Tuning an antibody against a bacterial glyoxalase-family protein

The target is a glyoxalase/bleomycin resistance protein/dioxygenase from the Terrabacteria group: MLRPPIEQQITFIYTRNFTRSTQFYEEILKLTLWLDQGSCRIYQVTQDGYIGICQGNEPKNPLPGQQNNLILTLVTQQVDQWYSYLQQEGINLENPPSFNEKYQIYHFFFRDPDGYLIEIQRFGN

The starting binder is an antibody Fv: VH: QVQLQESGPGLVKPSETLSLTCTVSGGFENWKRYYWTWIRQSPGKGLEWIGHIYKMEITYYNPSLKSRLTISIDTSKTQFSLKLSSVTAADTAIYYCVRENIYFQKDIWGQGTMVTVSS VL: DIQMTQSPSSLSASVGDRVTITCQASQDIGFQLNWYQQKPGKAPKLLIYDADILQTGVPSRFSGSGSGTDFTFTISSLQPEDIATYFCQHDDGTSSAFGGGTKVEIK

The two are predicted to dock like this:
Amino acid sequence: MLRPPIEQQITFIYTRNFTRSTQFYEEILKLTLWLDQGSCRIYQVTQDGYIGICQGNEPKNPLPGQQNNLILTLVTQQVDQWYSYLQQEGINLENPPSFNEKYQIYHFFFRDPDGYLIEIQRFGN
Amino acid sequence: QVQLQESGPGLVKPSETLSLTCTVSGGFENWKRYYWTWIRQSPGKGLEWIGHIYKMEITYYNPSLKSRLTISIDTSKTQFSLKLSSVTAADTAIYYCVRENIYFQKDIWGQGTMVTVSS
Amino acid sequence: DIQMTQSPSSLSASVGDRVTITCQASQDIGFQLNWYQQKPGKAPKLLIYDADILQTGVPSRFSGSGSGTDFTFTISSLQPEDIATYFCQHDDGTSSAFGGGTKVEIK
């Protein structure tokens, strides 16, 4: 039996403030809204890849920046251009893009309003 | 490091218009990514949100002040301002200007300026 | 609009005591509740946002909890430098309201 195909992927993350988070993904990252489900919104990242933002309902929902259990990695050749764009938009960028020898990637990080780690990278230098 | 400083008259006569300016200094990049907010504090009412301007054009005002209130922004002078018309003694307070980061909780407050409404 | 009822209006405690302050919102506000500290002659300083998230640089003895309409702020072990007035605030980007404040003093 062949493995059945997977056609698309959606990563859902939970936010403490739905309006604040959805504004970030719509206005700073300028992602296209694919589907509005009320308490969740799904944004298209690539042709077959999506990020969903959902309102969290539990006080114990994680403080994402303190745990760093998840990295949302966006792959692009235009790493330096993304860095300059986010600087211009007033995003706090802790470190400039750099080459990681171990993984052979050129990348940098920033955080969304809930502290989720977002990585912009390319493979190779 | 961005800093905010309120300025304006410390004494305003009843029925006149209170006019305050907040000057923003210290290297600032993008006015559209913040709420530009006025908050006041009085012994009788404590802290009271006055209103803010967002995206340099969208204003939200405290309903109790809305009919008398104008908040505006002038990026060429690196300033935003408050006008409150027809003031009474109830408007006596310390007035703060605040830059509220929409996405990250790093608000910057001015030092506050005392405004007294008296004859 | 949303009203915030904060209690107590003042309290007095000894160094090392656990201090608890509460806020009630007039309607469900989810997690959209902040806690501020104000020392005399100074502007308020944000301690806690989104009900229970500690602002960078704020000591871990401060904490918040709650959602919906009932919120609690706690100082686990009161220190002399914690003498201040504490305020809760609801802010949803279109309106904002503060609680009446709680003055905390050392016995």
């Amino acid at each position: 039996m062949l493995r059945p195909p997977i056609e698309q992927q959606i990563t859902f993350i939970y936010t403490r403030n739905f309006t604040r988070s959805t504004q970030f993904y719509e206005e700073i990252l300028k992602l296209t809204l694919w589907l509005d489900q009320g308490s969740c919104r799904i944004y298209q990242v690539t042709q077959d890849g999506y990020i969903g933002i959902c309102q969290g309902n539990e006080p114990k929902n994680p403080l994402p920046g303190q745990q760093n259990n998840l990295i949302l990695t966006l792959v692009t050749q235009q790493v330096d251009q993304w860095y300059s764009y986010l600087q211009q938009e007033g995003i706090n960028l802790e470190n400039p893009p750099s080459f990681n020898e171990k993984y052979q990637i050129y990348h940098f990080f920033f955080r969304d309003p809930d502290g989720y780690l977002i990585e912009i990278q390319r493979f190779g230098n | 490091q961005v800093q905010l400083q309120e300025s304006g008259p410390g004494l305003v006569k009843p029925s006149e218009t209170l006019s305050l300016t907040c000057t923003v200094s210290g290297g600032f990049e993008n006015w559209k990514r913040y709420y530009w907010t006025w908050i006041r504090q009085s012994p009788g009412k404590g802290l009271e949100w006055i209103g803010h301007i967002y995206k340099m054009e969208i204003t939200y005002y405290n309903p109790s002040l809305k009919s008398r209130l104008t908040i505006s922004i002038d990026t060429s002078k690196t300033q935003f301002s408050l006008k409150l018309s027809s003031v009474t003694a109830a408007d006596t307070a310390i007035y703060y200007c605040v830059r509220e980061n929409i996405y990250f909780q790093k608000d910057i407050w001015g030092q506050g300026t005392m405004v007294t409404v008296s004859s | 609009d949303i009203q915030m009822t904060q209690s107590p209006s003042s309290l007095s405690a000894s160094v090392g005591d656990r201090v608890t302050i509460t806020c009630q919102a007039s309607q469900d506000i989810g997690f959209q509740l902040n806690w501020y500290q104000q020392k005399p002659g100074k502007a308020p300083k944000l301690l806690i946002y989104d009900a229970d998230i500690l602002q960078t640089g704020v000591p871990s003895r401060f904490s918040g909890s709650g959602s919906g309409t009932d919120f609690t702020f706690t100082i686990s072990s009161l220190q002399p430098e914690d003498i201040a007035t504490y305020f809760c605030q609801h802010d949803d980007g279109t309106s904002s309201a503060f609680g009446g404040g709680t003055k905390v003093e050392i016995k």

The site combines a helical face (Arg20, Gln23, Phe24, Glu27, Ile28), nearby Glu89, and loops carrying Arg16, Asn57 to Pro59, Ile91, Asp112 and Pro113. Binder residues are marked VH or VL, and unmarked residues are the target's. Numbering is sequential along each chain. All structures and binding effects here are computed, not measured.

At the start, VH Tyr103 lies against the helical face and VH Phe104 against Asp112 and Pro113, while VL Phe31 meets Arg16, Asn57 and Pro59. Salt bridges join VH Arg33 to Glu89, VH Lys55 to Glu27, VL Asp50 to Arg20 and VL Asp52 to Arg16. Each variant is built on the best design so far, the incumbent.

The first edit is VL G93D, at a CDR-L3 glycine with no steady target contact. The predicted outcome for engagement of the target is an improvement. The aspartate hydrogen-bonds to Gln23, and giving that amide a partner plausibly helps, although neighboring contacts also change. This variant becomes the incumbent.

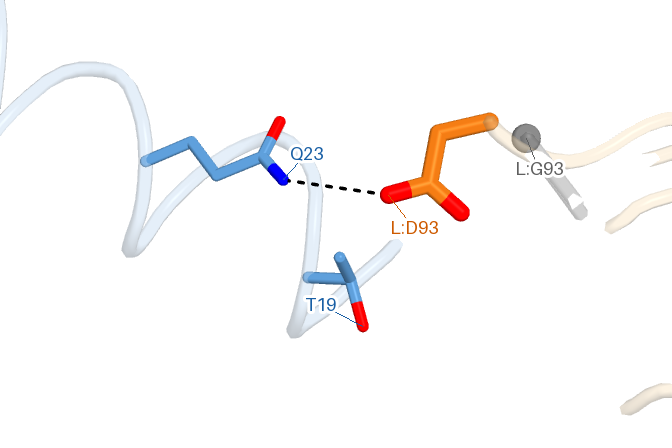
VL G93D beside Thr19 and Gln23, with the old side chain in gray, the new one in orange and target residues in blue. Each close-up shows one of several predicted models, with close polar atoms joined by dashes; the text goes by what most predictions agree on, which may be fewer bonds.

VH K55I and VL F31L together replace the lysine paired with Glu27 and the ring resting on Arg16, Asn57 and Glu58. The binder bearing them is predicted to underperform the incumbent badly. No reliable bound structure emerges. Losing a salt bridge or a broad aromatic face could each hurt, but the effects cannot be separated.

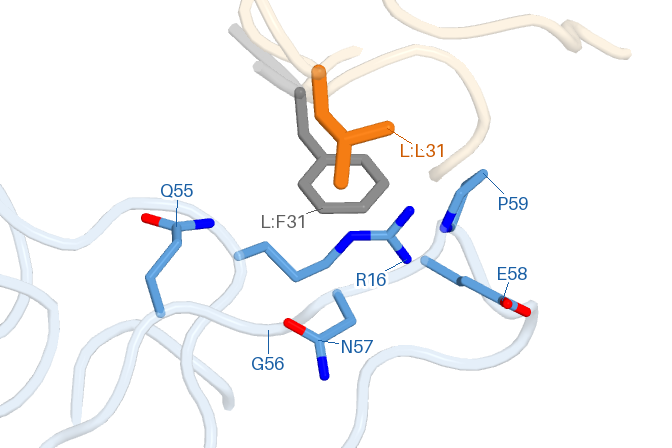
VL F31L with Arg16 and Gln55 through Pro59.

VL F31P alone removes that same CDR-L1 ring from Arg16, Asn57 and Glu58. Its computed effect on binding is unfavorable. The proline reaches only Pro59, which suggests that it takes a larger side chain to span this stretch of loop.

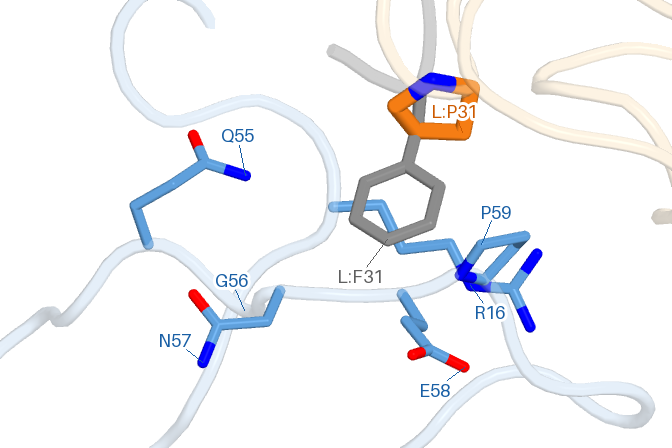
VL F31P with Arg16 and Gln55 through Pro59.

VH Y103F and VH F104D both alter CDR-H3. The tyrosine contacts Gln23, Phe24 and Ile28 and hydrogen-bonds to Glu27, while the phenylalanine sits among Phe24, Ile91, Asp112 and Pro113. Relative to the incumbent, the pair weakens the modelled association. VH Phe103 keeps its place on the helix without the hydrogen bond, but VH Asp104 only grazes Gly90. A carboxylate probably suits that largely nonpolar patch poorly, though either edit may contribute.

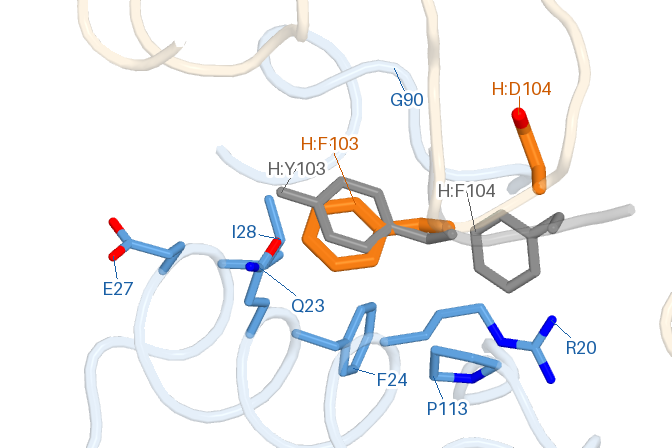
VH Y103F and VH F104D with Arg20, Gln23, Phe24, Glu27, Ile28, Gly90 and Pro113.

VH R33K comes with VH F104W. The arginine touches Ile28 and bonds to both the side chain and backbone of Glu89, and the phenylalanine occupies the patch around Ile91. The predicted interaction suffers greatly. Lysine keeps the salt bridge but loses the backbone hydrogen bond, and tryptophan meets the same residues as phenylalanine. These modest changes do not explain so large a drop, though the bigger ring may fit poorly.

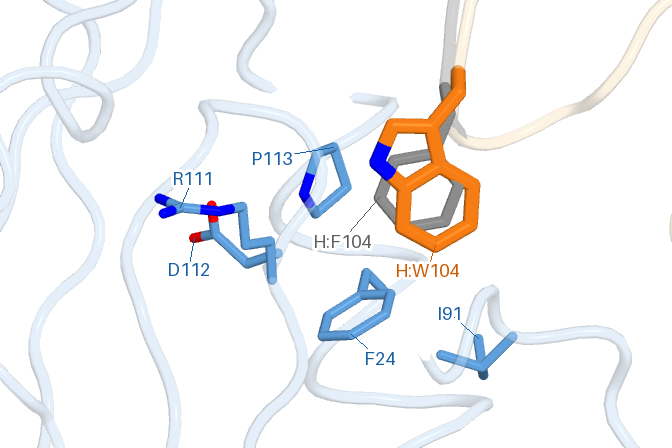
VH F104W with Phe24, Ile91, Arg111, Asp112 and Pro113.

VL I53W enlarges a CDR-L2 residue that leans on Pro64. Here's my read on the prediction: probably no real difference in affinity. Tryptophan contacts Leu63 and Gln66 instead, apparently an even trade at the edge of the site. The isoleucine stays.

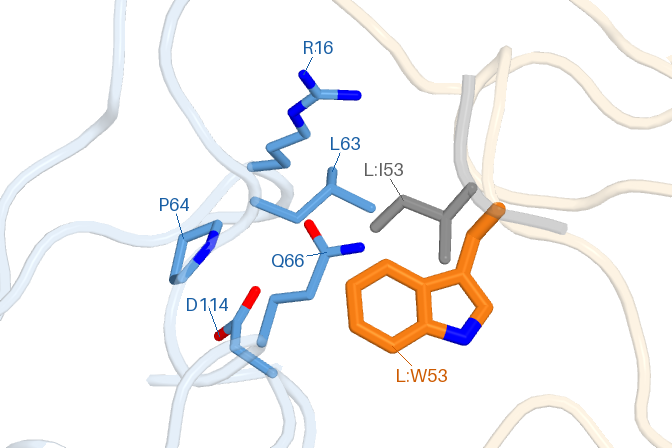
VL I53W with Arg16, Leu63, Pro64, Gln66 and Asp114.

VH K55H and VH Y103V replace two partners of Glu27, the salt-bridging lysine and the hydrogen-bonding tyrosine. The computed outcome for engagement is a loss. Histidine only brushes Glu27, valine reaches Gln23 and Phe24 but not Ile28, and the binder shifts, drawing VH Phe104 off Phe24. Together the edits seem to loosen the hold on the helix.

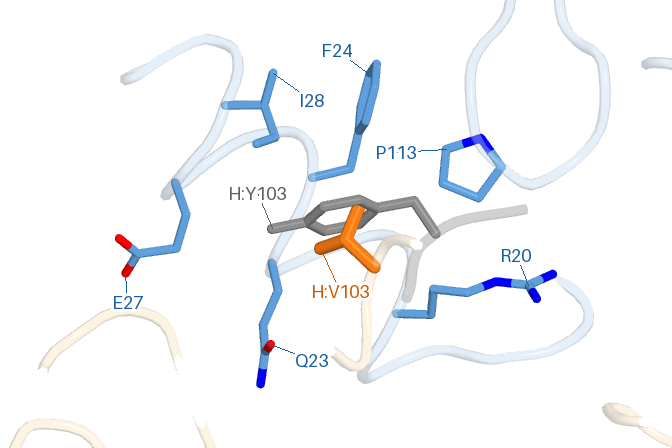
VH Y103V with Arg20, Gln23, Phe24, Glu27, Ile28 and Pro113.

VH Y103R puts a positive charge where the tyrosine meets Gln23, Phe24, Glu27 and Ile28. This binder is predicted to fall far short of the incumbent, and it cannot be placed on the target with confidence. Although Glu27 offers an opposite charge, Phe24 and Ile28 probably favor an uncharged ring.

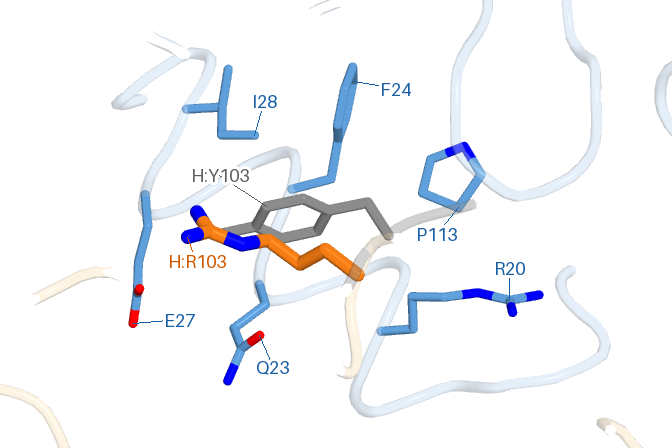
VH Y103R with Arg20, Gln23, Phe24, Glu27, Ile28 and Pro113.

VH R33N and VL Q32K change the arginine on Ile28 and Glu89 and a glutamine resting on Asn17. Their predicted effect on binding is favorable. Asparagine gives up the salt bridge but hydrogen-bonds to both the side chain and backbone of Glu89. The lysine hardly reaches Asn17, and VH Tyr103 loses its bond to Glu27. A compact polar group may suit Glu89 well, but neither edit is tested alone. Both join VL G93D in the new incumbent.

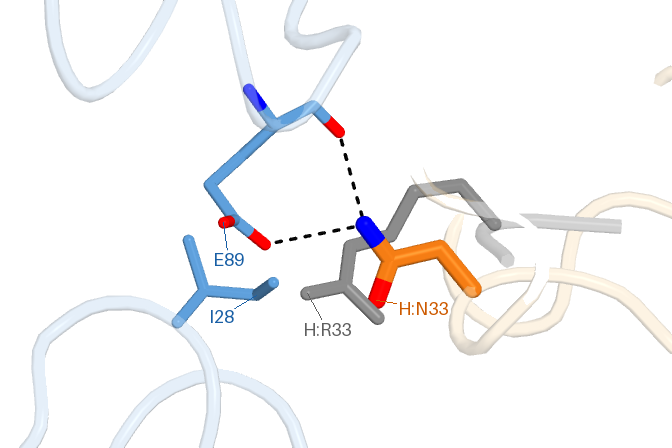
VH R33N with Ile28 and Glu89.

VL I53V trims an isoleucine that now just skims Arg16. Relative to the incumbent, it leaves the predicted association about the same. Valine settles against Leu63, and the edit is not kept. With larger and smaller residues both tolerated, this position probably contributes little.

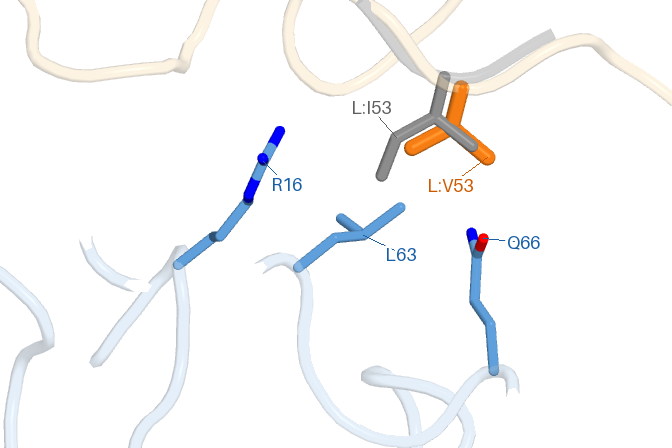
VL I53V with Arg16, Leu63 and Gln66.

VH Y103K replaces the ring lying on Gln23, Phe24 and Ile28. The modelled interaction suffers severely, and no dependable binding arrangement is found. As with arginine, the likely problem is a flexible, charged side chain on a nonpolar surface.

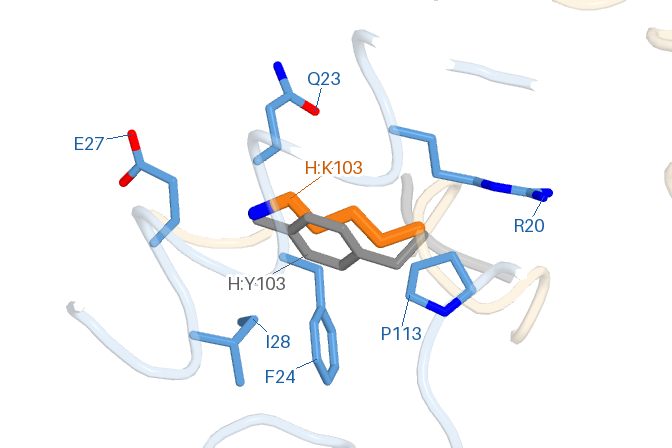
VH Y103K with Arg20, Gln23, Phe24, Glu27, Ile28 and Pro113.

VH Y103D and VL D52L change that same tyrosine and the aspartate paired with Arg16. My read on this prediction is a probable large loss in affinity. There is no trustworthy complex to inspect. Removing the ring and removing the salt bridge are both plausible causes.

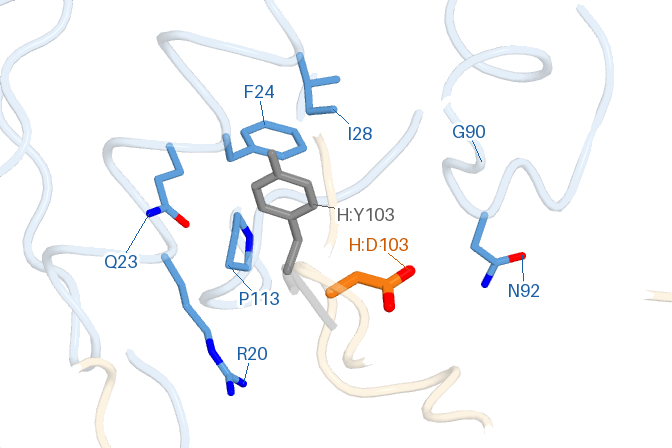
VH Y103D with Arg20, Gln23, Phe24, Ile28, Gly90, Asn92 and Pro113.

VH Y103I and VL F31R replace two rings, one on the helix and one on Arg16 and Asn57 to Pro59. The predicted outcome for engagement is a large loss. Isoleucine keeps the tyrosine's neighbors, while the new arginine hydrogen-bonds to the Pro59 backbone but brings its charge close to Arg16. The binder shifts, and VH Phe104 loses Phe24 and Asp112. Charge repulsion and a poorer fit may both play a part.

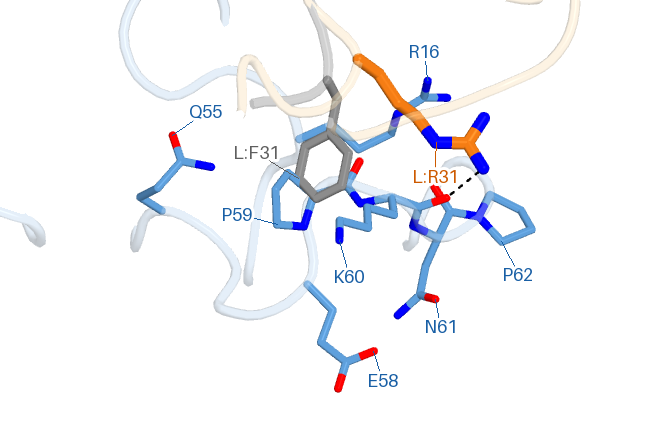
VL F31R with Arg16, Gln55 and Glu58 through Pro62.

VH Y103M offers Gln23, Phe24 and Ile28 a flexible nonpolar chain in place of the tyrosine. The binder bearing it is expected to underperform the incumbent by a wide margin. Methionine touches the same residues, so contacts alone do not explain the result. A flat, rigid shape may matter here beyond simple hydrophobicity.

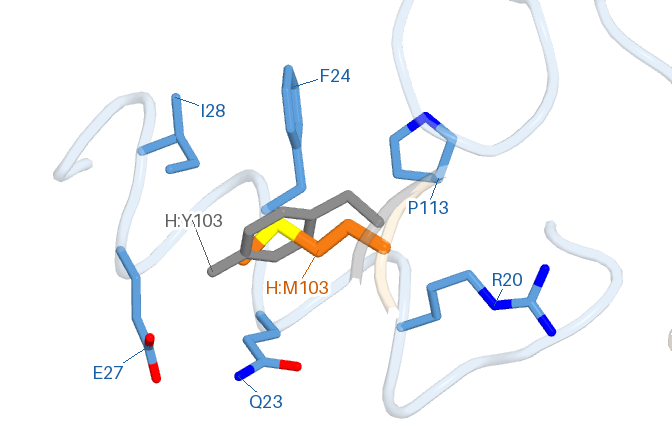
VH Y103M with Arg20, Gln23, Phe24, Glu27, Ile28 and Pro113.

VH I102S alters a CDR-H3 residue in only light contact with Arg20 and Gln23. Its computed effect on binding is unfavorable. Serine still grazes Arg20, and VH Tyr103 regains its bond to Glu27, but VH Asn33 loses its bond to the Glu89 side chain. The isoleucine may act indirectly, by helping to position the loop.

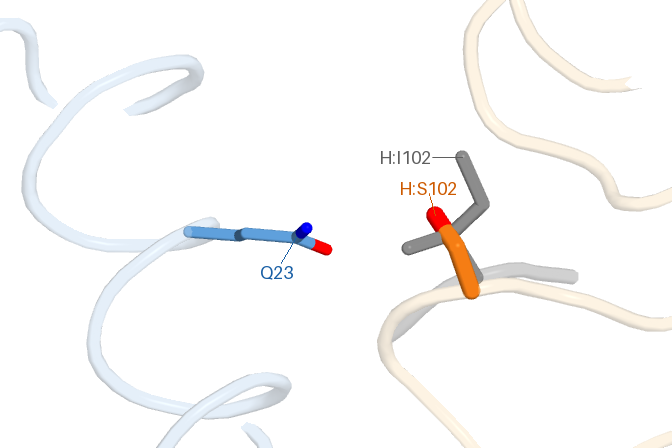
VH I102S with Gln23.

VH F104I puts a branched side chain where the ring meets Phe24, Ile91, Asp112 and Pro113. Relative to the incumbent, it greatly weakens the predicted association. Isoleucine leaves those partners and contacts Asn92, presumably lacking the reach and shape to fill the patch.

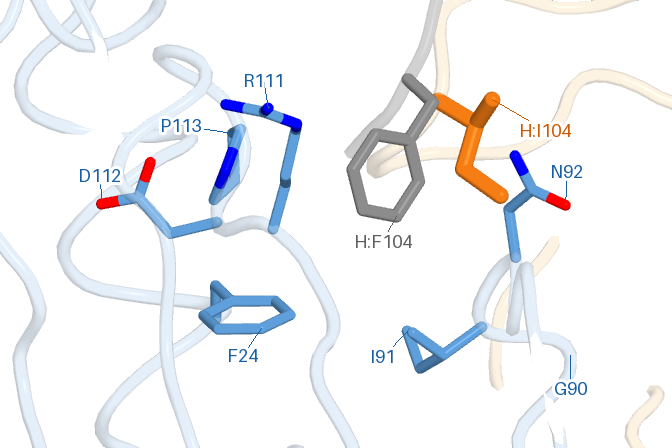
VH F104I with Phe24, Gly90 through Asn92 and Arg111 through Pro113.

The best design overall carries VL G93D, VH R33N and VL Q32K. It has a confidently modelled interface and is predicted to bind far better than the start.

Its sequence is: VH: QVQLQESGPGLVKPSETLSLTCTVSGGFENWKNYYWTWIRQSPGKGLEWIGHIYKMEITYYNPSLKSRLTISIDTSKTQFSLKLSSVTAADTAIYYCVRENIYFQKDIWGQGTMVTVSS VL: DIQMTQSPSSLSASVGDRVTITCQASQDIGFKLNWYQQKPGKAPKLLIYDADILQTGVPSRFSGSGSGTDFTFTISSLQPEDIATYFCQHDDDTSSAFGGGTKVEIK

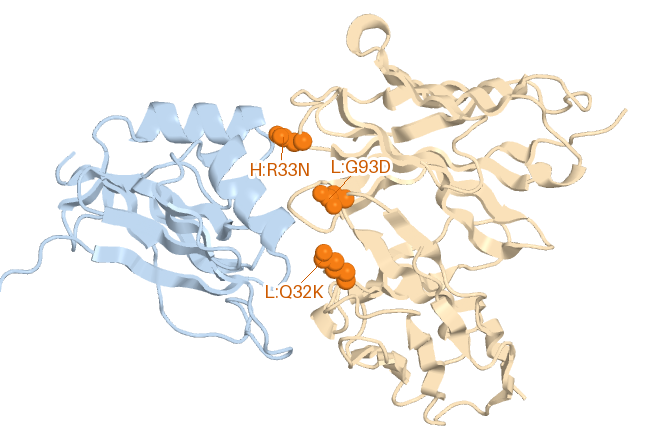
The final complex, with the target in pale blue, the binder in pale orange and the side chains that differ from the start as orange spheres.

For this target, the predictions favor aromatic side chains at three positions: VH Tyr103 on Gln23, Phe24 and Ile28; VH Phe104 among Phe24, Ile91, Asp112 and Pro113; and VL Phe31 across Arg16 and Asn57 to Pro59. Every variant that changes one of them fares worse, though several carry a second edit.

Around those rings, the favored design supplies polar partners. VH Asn30, VH Lys32 and VH Asn33 gather around Glu89, VL Asp50 and VL Asp52 pair with Arg20 and Arg16, and aspartate is preferred to glycine at VL 93. VL 53 tolerates nonpolar residues of different sizes, while VH 102 does better with isoleucine than serine. The predictions argue against charge at VH 103, against proline at VL 31, and against trading either CDR-H3 ring for a nonaromatic side chain, even a hydrophobic one.